Q: The target is a bacterial antibiotic biosynthesis monooxygenase, possibly one domain of it. Its sequence is: MTESSPSSHRVYRLDKFIVPIGVREEFLAKVKSAHQLLRNQPGFIQDFLLEQPLPDETVQIATLVEWQDQQSIDNARNAVMAAHKSSGFNAQAFTERLGIKVEMGSYQPIAM
The starting binder is an antibody Fv, numbered sequentially along each chain, with H: for heavy and L: for light: VH: QVQLQQSGAELVRPGTSVKISCKASGYDFRRSEMGWVKQRPGHGLEWIGDIYPGKGEINYNEKFKGKATLTADTSSSTAYMQLSSLTSEDSAVYFCATEKNLESYWGQGTTLTVSS VL: DIQMTQSSSSFSVSLGDRTTITCKASEDVYGDLAWFQQKPGNAPRLLISGASSLATGVPSRFSGSGSGKDYTLSITSLQTEDVATYYCQQNFGATATFGGGTKLEIK

Modelled complex:
């Protein structure tokens, strides 16, 4: 299908977070506002915010974002970094303060 | 190009309900949040809520819970806001708005007049 | 519930001047702060998102800065088309709140 041919250049960002239940709402507040910014970026396709319970009063939160191409996700990352620098927001300090463990990754599609 | 076309002005009585529409074109309606904003003369802007039509995700300003109901019809690319139990304080201009590609797009506004 | 305060409701400025408009949040909004412009008779227009990111088509004489609870919109070299009311909006989390607005008038 001609409209689907660009999908071979799609890039997927999948991040996983292990979040203590007591800070779940504060973490999700920042994630949701961050996704509002991402949804506005050129080349954004779609996103998913997912959760599963874990033992020991924790939850796993996963965020998955589909981007048109590598340039789009690079531009979005730069826009987020510039906004954080200007506002003084430190994402690493934020997740460390909340006791959140982070695993980040970018993925290419596998042809089916 | 992106366009948001709202339904026309409404003159209604207290205690009734009204449904305002916002028809979108020029972008993928399912993949962009549609927000609603109230503006009364002399009171500035108030965020009512937003809806993400592709997933049916809805967020409300607490002040408007029970007053406003947001829905969307993806087959017609149309967002709706219903306002219930109308009073004179609901008299305002109501805007729909979306953001896409680092730009905002707003409807023309719908004037609601609630008079007894 | 996060409140946004714009302490000046209006003020007069001369053409060509530098102007700043301030906005204070009741809680840290982590840079999730937007600025909107509304001219008489028109819908609002996004100027700045994420505290400092300029929206498409917005002149570079507009800039945003700030962190924590305190945010600023700057307009350099004020022009006649900049006569408007300016609103800040926090969008931290799933909800949003506008400030009360600041109206700029020409002296």
């Amino acid at each position: 299908m001609t409209e689907s041919s660009p999908s071979s250049h799609r890039v997927y960002r999948l991040d996983k977070f292990i979040v203590p239940i007591g800070v779940r709402e504060e973490f999700l507040a920042k994630v949701k506002s961050a996704h509002q910014l991402l949804r506005n970026q050129p080349g954004f396709i779609q996103d998913f915010l997912l959760e599963q319970p874990l033992p020991d009063e924790t939850v796993q939160i996963a965020t998955l974002v589909e981007w048109q191409d590598q340039q789009s996700i690079d531009n979005a990352r730069n826009a987020v970094m510039a906004a954080h620098k200007s506002s003084g927001f430190n994402a690493q300090a934020f997740t460390e303060r909340l006791g959140i463990k982070v695993e980040m990754g970018s993925y290419q599609p596998i042809a089916m | 190009q992106v366009q948001l076309q709202q339904s026309g002005a409404e003159l209604v009585r207290p205690g009734t309900s009204v449904k305002i529409s916002c028809k979108a074109s020029g972008y993928d309606f399912r993949r962009s949040e549609m927000g609603w904003v109230k503006q009364r003369p002399g009171h500035g802007l108030e965020w009512i809520g937003d809806i993400y039509p592709g997933k049916g995700e809805i967020n409300y300003n607490e002040k408007f819970k029970g007053k406003a109901t947001l829905t969307a019809d993806t087959s017609s690319s149309t967002a709706y806001m219903q306002l219930s139990s109308l009073t004179s304080e609901d008299s305002a201009v109501y805007f729909c708005a979306t953001e896409k590609n680092l730009e905002s797009y707003w409807g023309q506004g719908t004037t609601l007049t609630v008079s007894s | 519930d996060i409140q946004m305060t714009q302490s000046s409701s209006s003020f007069s400025v001369s053409l060509g001047d530098r102007t700043t408009i301030t906005c204070k949040a009741s809680e840290d909004v982590y840079g999730d702060l937007a600025w909107f412009q509304q001219k008489p008779g028109n819908a609002p227009r996004l100027l700045i998102s994420g505290a400092s990111s300029l929206a498409t088509g917005v002149p570079s004489r507009f800039s945003g800065s700030g962190s924590g609870k305190d945010y600023t919109l700057s307009i350099t070299s004020l022009q006649t088309e900049d006569v408007a009311t300016y609103y800040c909006q926090q969008n931290f989390g799933a909800t949003a709140t506008f400030g009360g607005g600041t109206k700029l008038e020409i002296k």
How does it sit on the target?

A: Mostly over helices, with both chains in contact. On the heavy side, H:Glu33 and H:Glu57 form salt bridges with target Arg39, H:Tyr52 packs against that arginine, and H:Lys55 pairs with target Asp47. On the light side, L:Asp32 pairs with target Lys30, L:Tyr30 lies against target Phe89 and Phe94, and L:Gly93 joins its backbone to that of target Ala29. L:Ser52 hydrogen-bonds to target Ser86.

Q: How firmly are the structures and outcomes known?

A: They are computed, not measured: a structure prediction model's interface score, rather than a laboratory assay, decides whether a variant counts as stronger or weaker. Whether any of these designs really binds is unknown.

Q: The first variant changes L: serine 53 to lysine in CDR-L2, a small polar residue to a long, positively charged one. What happens?

A: Predicted binding is stronger, so lysine 53 joins the working design. Serine 53 only grazed target Ala79 and Ala83; L:Lys53 makes a backbone hydrogen bond to target Ser86, and neighbouring L:Gly50 and L:Ser52 gain bonds there too. The modelled benefit may come from this closer fit around Ser86, since no contact is seen from the lysine's charge. Some contacts elsewhere are lost, including H:Glu33's salt bridge with target Arg39.

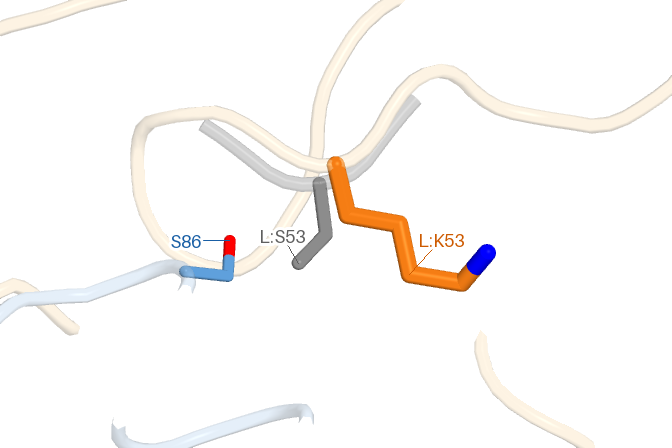
Close-up of L: serine 53 to lysine near target Ser86, with the old side chain gray, the new one orange, the target's residues blue, and the old binder laid onto the new pose. Here and below, any dashes link polar atoms that lie close in one sampled model; the text counts only contacts that most of the models share.

Q: Next, two heavy-chain changes together: H: lysine 55 to threonine in CDR-H2 and H: leucine 102 to methionine in CDR-H3.

A: Predicted binding is far weaker, and the working design stays as it was. The model gives no trustworthy placement, so the new contacts can't be read. Before, H:Lys55 paired with target Asp47 while H:Leu102 packed against target Leu37. Threonine has no charge to offer Asp47, a likely part of the loss, but the pair doesn't separate the two effects.

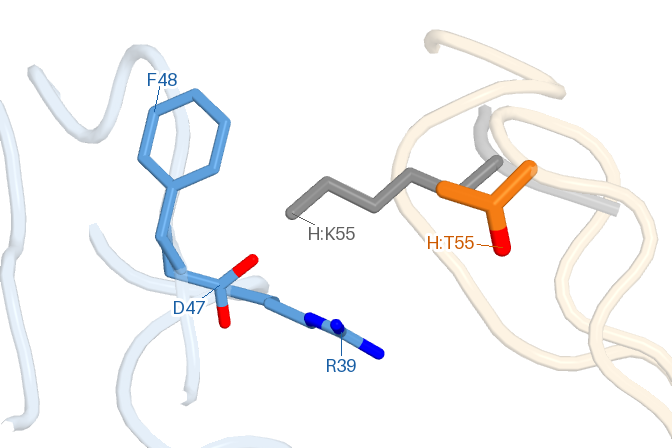
Close-up of H: lysine 55 to threonine near target Arg39, Asp47 and Phe48, with the variant laid onto the earlier design's pose.

Q: What if L: tyrosine 30 to phenylalanine, in CDR-L1, removes just a hydroxyl?

A: Predicted binding is weaker, and tyrosine stays. Its ring packed against target Phe89 and Phe94, and its side chain hydrogen-bonded to target Glu26 and Arg97. Phenylalanine keeps the packing but loses both bonds, which probably accounts for the drop, even though H:Glu33 regains its salt bridge with target Arg39.

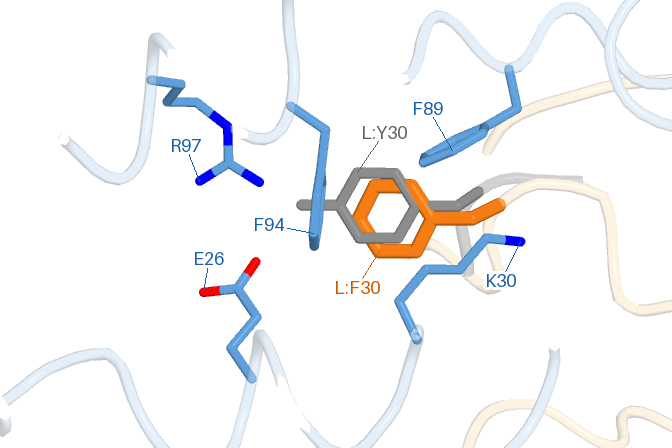
Close-up of L: tyrosine 30 to phenylalanine near target Glu26, Lys30, Phe89, Phe94 and Arg97.

Q: And L: tyrosine 30 to aspartate, which swaps the ring for a small acid?

A: Far weaker predicted binding, so this change is dropped. The model can't place the variant with confidence. Aspartate has no aromatic ring to set against target Phe89 and Phe94, a plausible reason for the collapse.

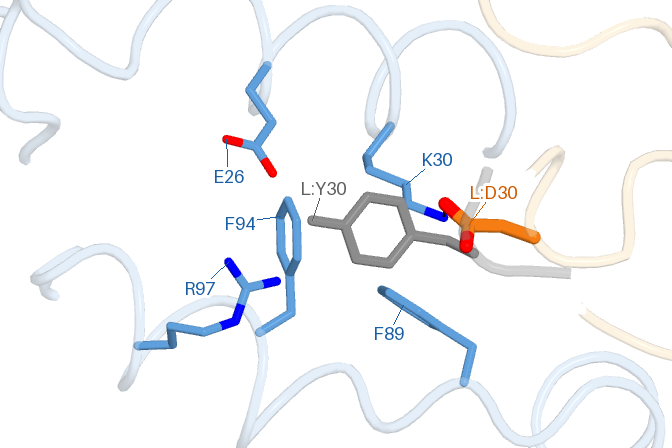
Close-up of L: tyrosine 30 to aspartate near target Glu26, Lys30, Phe89, Phe94 and Arg97.

Q: L: tyrosine 30 to histidine keeps a ring and some polarity. Is that enough?

A: No: predicted binding is weaker, and tyrosine remains. Histidine still packs against target Phe89 and Phe94, but makes no hydrogen bond to Glu26 or Arg97. Its polarity apparently doesn't replace what tyrosine supplied. Backbone bonds from L:Gly50 and L:Lys53 to target Ser86 also disappear.

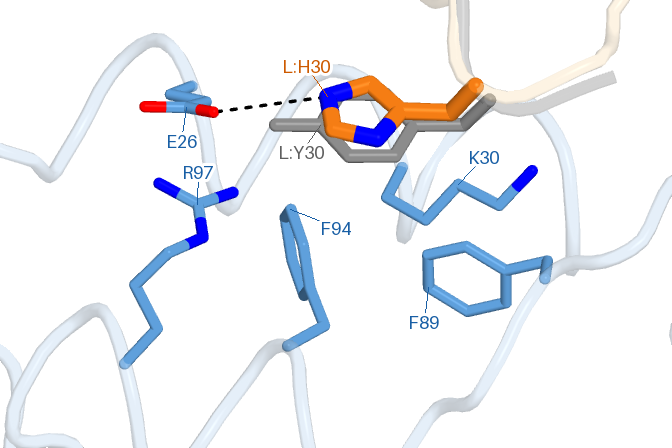
Close-up of L: tyrosine 30 to histidine near target Glu26, Lys30, Phe89, Phe94 and Arg97.

Q: In CDR-L3, take L: glycine 93 to alanine, the smallest side chain that can be added.

A: Predicted binding is far weaker, and glycine stays. It had linked its backbone to that of target Ala29; with alanine the model finds no reliable pose. Even a methyl group may be too much bulk here.

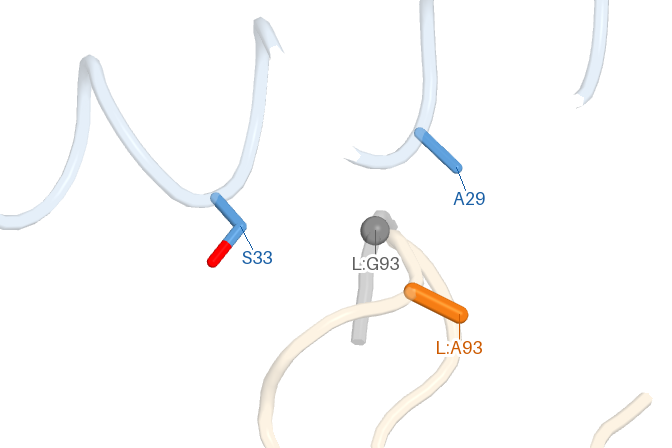
Close-up of L: glycine 93 to alanine near target Ala29 and Ser33, with the variant laid onto the earlier design's pose.

Q: Back at CDR-L1, L: tyrosine 30 to tryptophan offers a larger aromatic surface.

A: Predicted binding is weaker, and the change isn't kept. Tryptophan covers target Phe89, Phe94 and Arg97, yet the hydrogen bonds to Glu26 and Arg97 are gone. The extra surface seems not to make up for them.

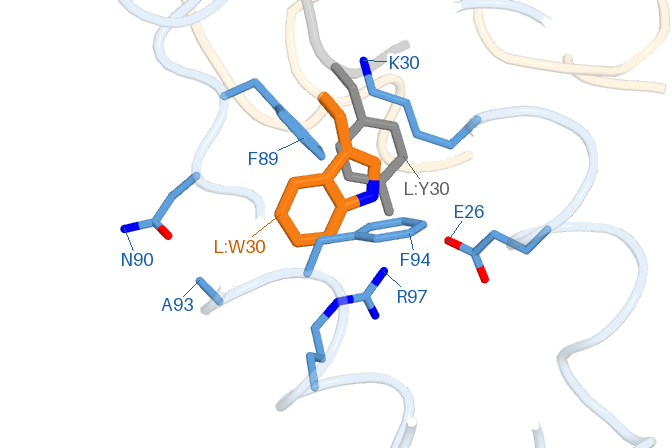
Close-up of L: tyrosine 30 to tryptophan near target Glu26, Lys30, Phe89, Asn90, Ala93, Phe94 and Arg97.

Q: H: arginine 31 to lysine, in CDR-H1, swaps one positive residue for another.

A: Predicted binding is about the same, and the working design keeps arginine. Both side chains hydrogen-bond to the backbone of target Phe44, though only arginine also packs against that residue. Their shared charge and polarity probably explain the near tie.

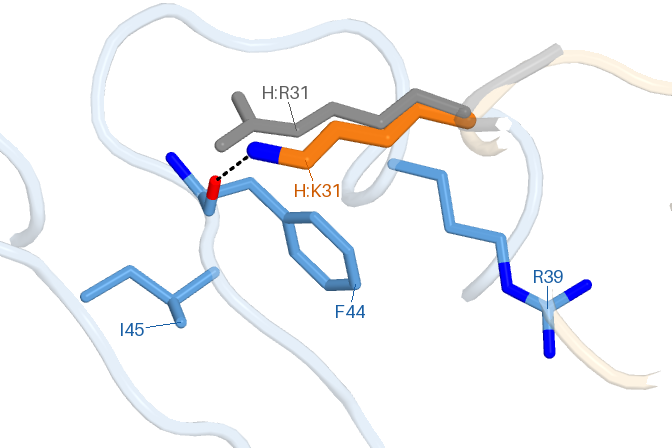
Close-up of H: arginine 31 to lysine near target Arg39, Phe44 and Ile45.

Q: Now two light-chain glycines change at once: L: glycine 50 to aspartate in CDR-L2 and L: glycine 93 to tyrosine in CDR-L3.

A: Far weaker predicted binding; neither change is carried forward. L:Gly50 had made backbone bonds to target Ser86 and Ser87, and L:Gly93 one to Ala29. No dependable pose emerges for the double variant. Added bulk at either site could be to blame, and the pair can't say which.

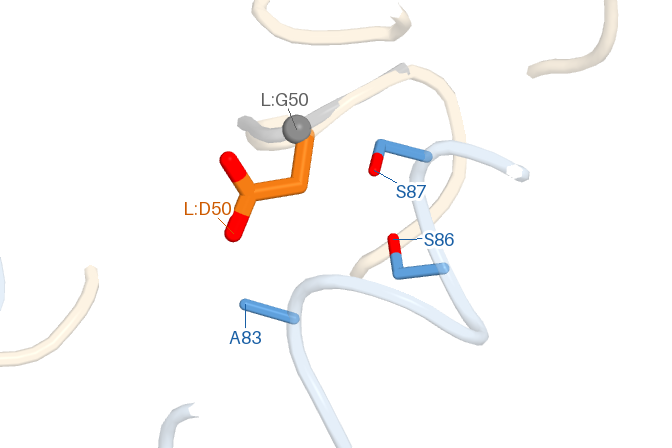
Close-up of L: glycine 50 to aspartate near target Ala83, Ser86 and Ser87, with the variant laid onto the earlier design's pose.

Q: L: serine 52 to threonine, in CDR-L2, keeps the hydroxyl and adds a methyl.

A: Predicted binding is far weaker, so serine stays. It had bonded to both the backbone and the side chain of target Ser86. Threonine keeps only the side-chain bond and packs against Ser86, while the backbone bonds from L:Gly50 and L:Lys53 vanish. The extra methyl may crowd a close contact; gains by the heavy chain don't compensate.

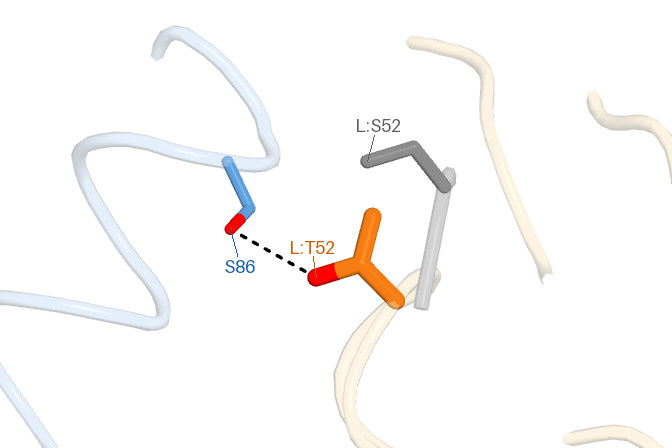
Close-up of L: serine 52 to threonine near target Ser86.

Q: L: glycine 93 to asparagine puts a polar side chain at that CDR-L3 position.

A: Predicted binding is far weaker, and glycine is retained. Here a pose can be read: asparagine only brushes target Ala29, without the backbone bond, and three light-chain bonds to target Ser86 are lost as well. Side-chain size again looks like the likely problem, since polarity brings no new bond.

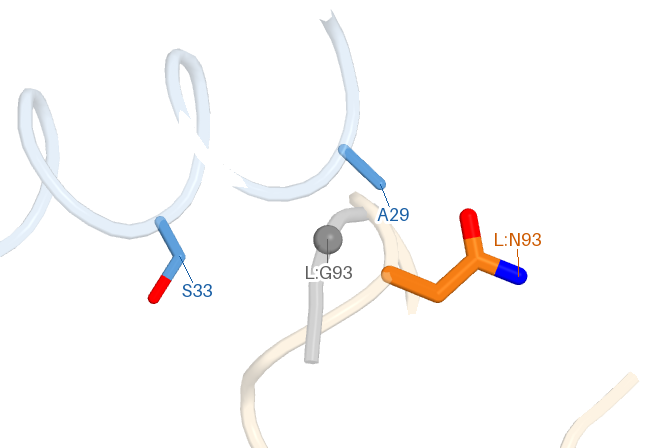
Close-up of L: glycine 93 to asparagine near target Ala29 and Ser33.

Q: Two changes together: H: glutamate 33 to aspartate in CDR-H1, a shorter acid, and L: alanine 51 to threonine in CDR-L2.

A: Predicted binding is stronger, and both enter the working design. H:Asp33 keeps the hydrogen bond to target Gln36 but not glutamate's packing there. L:Thr51, like alanine before it, lies only at the edge of target Ser86 and Ser87. Two light-chain bonds to Ser86 are even lost, so the contacts don't explain the gain, and neither change can claim it.

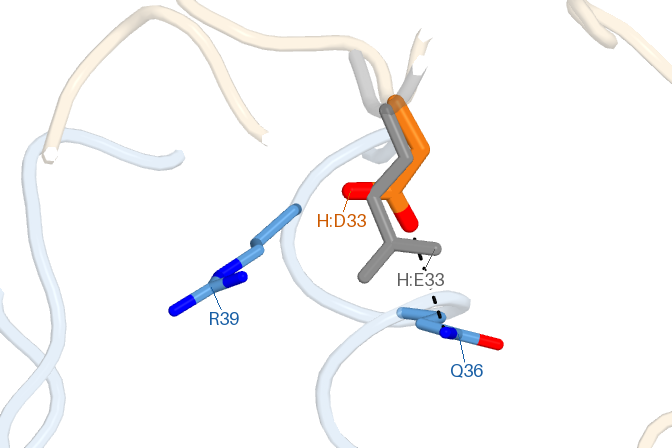
Close-up of H: glutamate 33 to aspartate near target Gln36 and Arg39.

Q: Next door in CDR-H1, H: serine 32 to aspartate adds a negative charge.

A: Weaker predicted binding, and serine stays. Serine merely grazed target Asn40, whereas aspartate hydrogen-bonds to it. The listed contacts improve while the prediction worsens, so they leave the result unexplained.

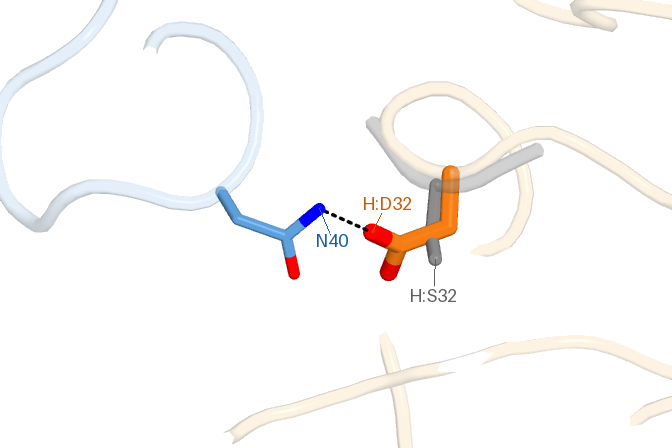
Close-up of H: serine 32 to aspartate near target Asn40.

Q: L: alanine 94 to phenylalanine, in CDR-L3, replaces a methyl with a large aromatic ring.

A: Predicted binding is stronger, and phenylalanine 94 is carried forward. Alanine had no steady partner on the target. The ring packs against target Leu28, Ala29 and Lys32, and this new, largely nonpolar contact is the probable source of the gain.

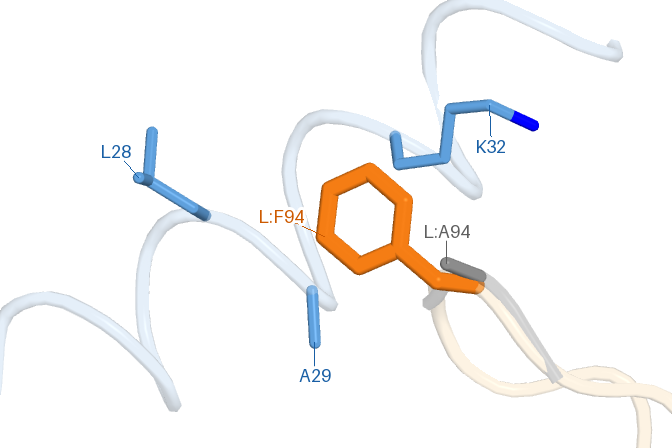
Close-up of L: alanine 94 to phenylalanine near target Leu28, Ala29 and Lys32.

Q: L: glycine 31 to arginine, in CDR-L1, brings in a long positive side chain.

A: Predicted binding is far weaker, and the change is refused. Arginine does hydrogen-bond to the backbone of target Ser87 and pack there, where glycine only skimmed past. But L:Asp32 loses its salt bridge with target Lys30, and L:Gly50 loses its bonds to Ser86 and Ser87. The large side chain probably disturbs its neighbours more than it helps.

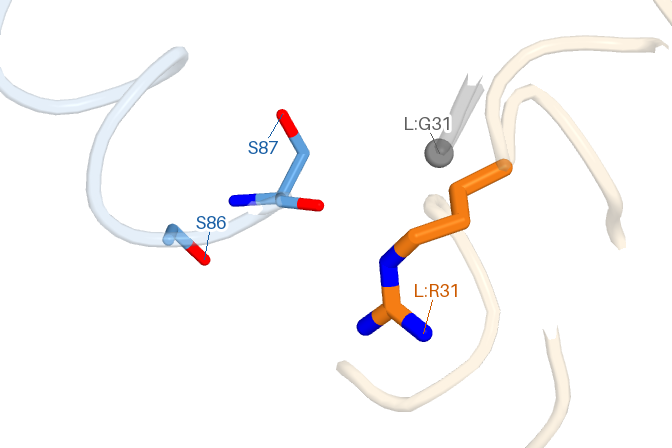
Close-up of L: glycine 31 to arginine near target Ser86 and Ser87.

Q: Another pair: L: aspartate 32 to alanine in CDR-L1 and L: serine 49 to aspartate in the framework.

A: Far weaker predicted binding, with neither change kept. L:Asp32 had a salt bridge with target Lys30 and a hydrogen bond to Ser33; alanine has no steady contact. Position 49 touches nothing before or after. Losing the acid opposite Lys30 is the likelier cause, though the variant doesn't isolate it.

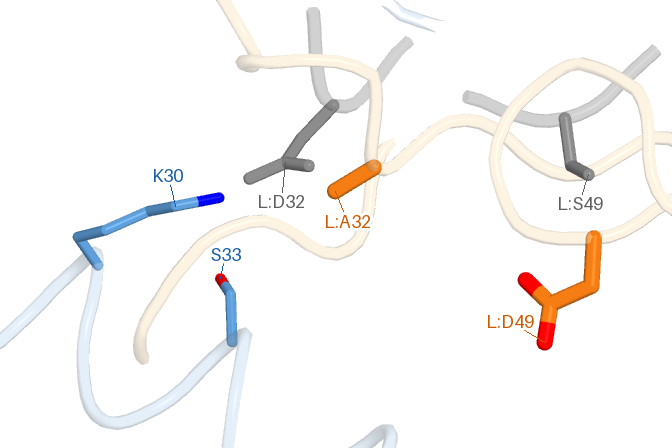
Close-up of L: aspartate 32 to alanine, made together with L: serine 49 to aspartate, near target Lys30 and Ser33.

Q: H: glutamate 57 to methionine, in CDR-H2, trades an acid for an uncharged side chain.

A: Predicted binding is far weaker, and glutamate stays. It had formed a salt bridge with target Arg39, which methionine cannot do. The model no longer settles on a credible pose, and the missing charge is a reasonable explanation.

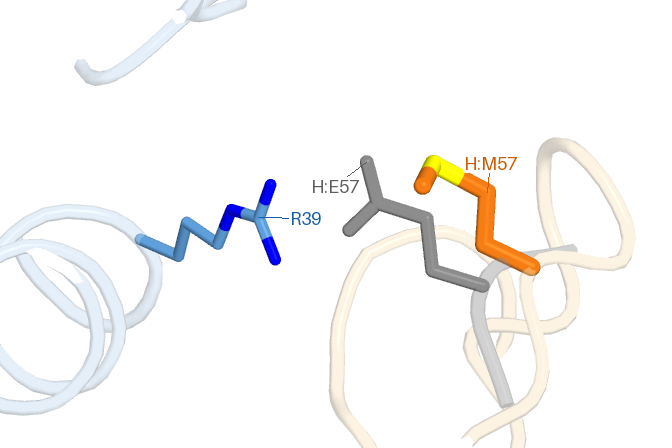
Close-up of H: glutamate 57 to methionine near target Arg39, with the variant laid onto the earlier design's pose.

Q: And H: arginine 31 to histidine in CDR-H1 with H: tyrosine 52 to methionine in CDR-H2?

A: Predicted binding is far weaker, and the working design stands. H:His31 moves to pack against target Gln46, and H:Met52 still packs against Arg39, as tyrosine did. H:Asp33 gains a salt bridge with Arg39 but loses its bond to Gln36. Nothing here clearly accounts for so large a drop, and the two changes can't be separated.

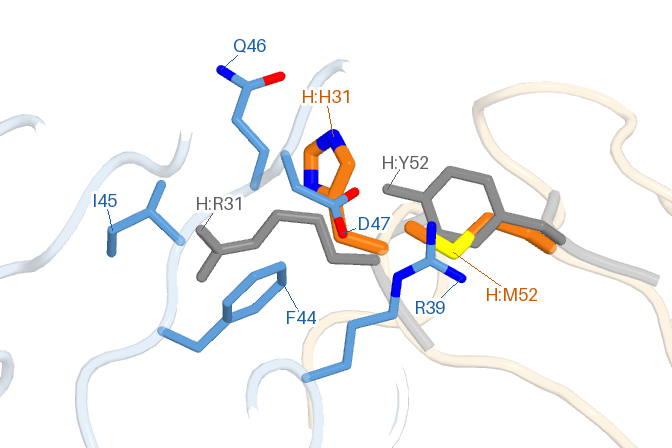
Close-up of H: arginine 31 to histidine and H: tyrosine 52 to methionine near target Arg39, Phe44, Ile45, Gln46 and Asp47, with the old binder laid onto the new pose.

Q: That was the last variant. Which design comes out best?

A: The working design with H:Asp33, L:Thr51, L:Lys53 and L:Phe94. Its predicted binding is far stronger than the starting design's, and its modelled interface is confident. Its sequence is: VH: QVQLQQSGAELVRPGTSVKISCKASGYDFRRSDMGWVKQRPGHGLEWIGDIYPGKGEINYNEKFKGKATLTADTSSSTAYMQLSSLTSEDSAVYFCATEKNLESYWGQGTTLTVSS VL: DIQMTQSSSSFSVSLGDRTTITCKASEDVYGDLAWFQQKPGNAPRLLISGTSKLATGVPSRFSGSGSGKDYTLSITSLQTEDVATYYCQQNFGFTATFGGGTKLEIK

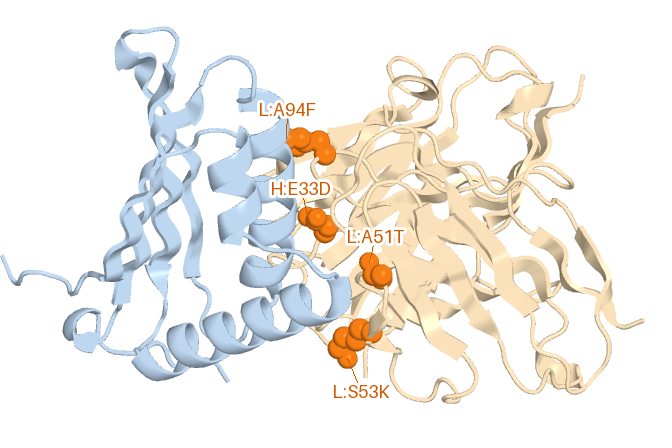
The whole final complex, target pale blue and binder pale orange, with the side chains that differ from the start as orange spheres.

Q: So what does this target want from a binder?

A: The predictions favor matched charges over the helix and its edge: an acid at H:57 for target Arg39, and probably a lysine at H:55 for Asp47 and an acid at L:32 for Lys30, though those last two were only changed alongside other residues. At L:30 they favor tyrosine, whose ring meets Phe89 and Phe94 while its side chain bonds to Glu26 and Arg97; phenylalanine, histidine and tryptophan each keep only the packing.

Where the light chain runs close to the target, small is safer. L:93 is best left as glycine, since alanine and asparagine each fail there alone, and L:52 as serine. Glycine also looks preferable at L:31, and perhaps at L:50, which was tested only in a pair. By contrast, L:94 has room for a large aromatic ring against Leu28, Ala29 and Lys32.

Lysine at L:53 is favored, though not through any visible charge pairing. Aspartate at H:33 and threonine at L:51 are favored only as a pair. At H:31, arginine and lysine are nearly interchangeable. What to avoid is removing a charge that has a partner, adding bulk at the tight glycines, or trusting a new contact by itself: H:Asp32 and L:Arg31 both gain one, and both are predicted to bind more weakly.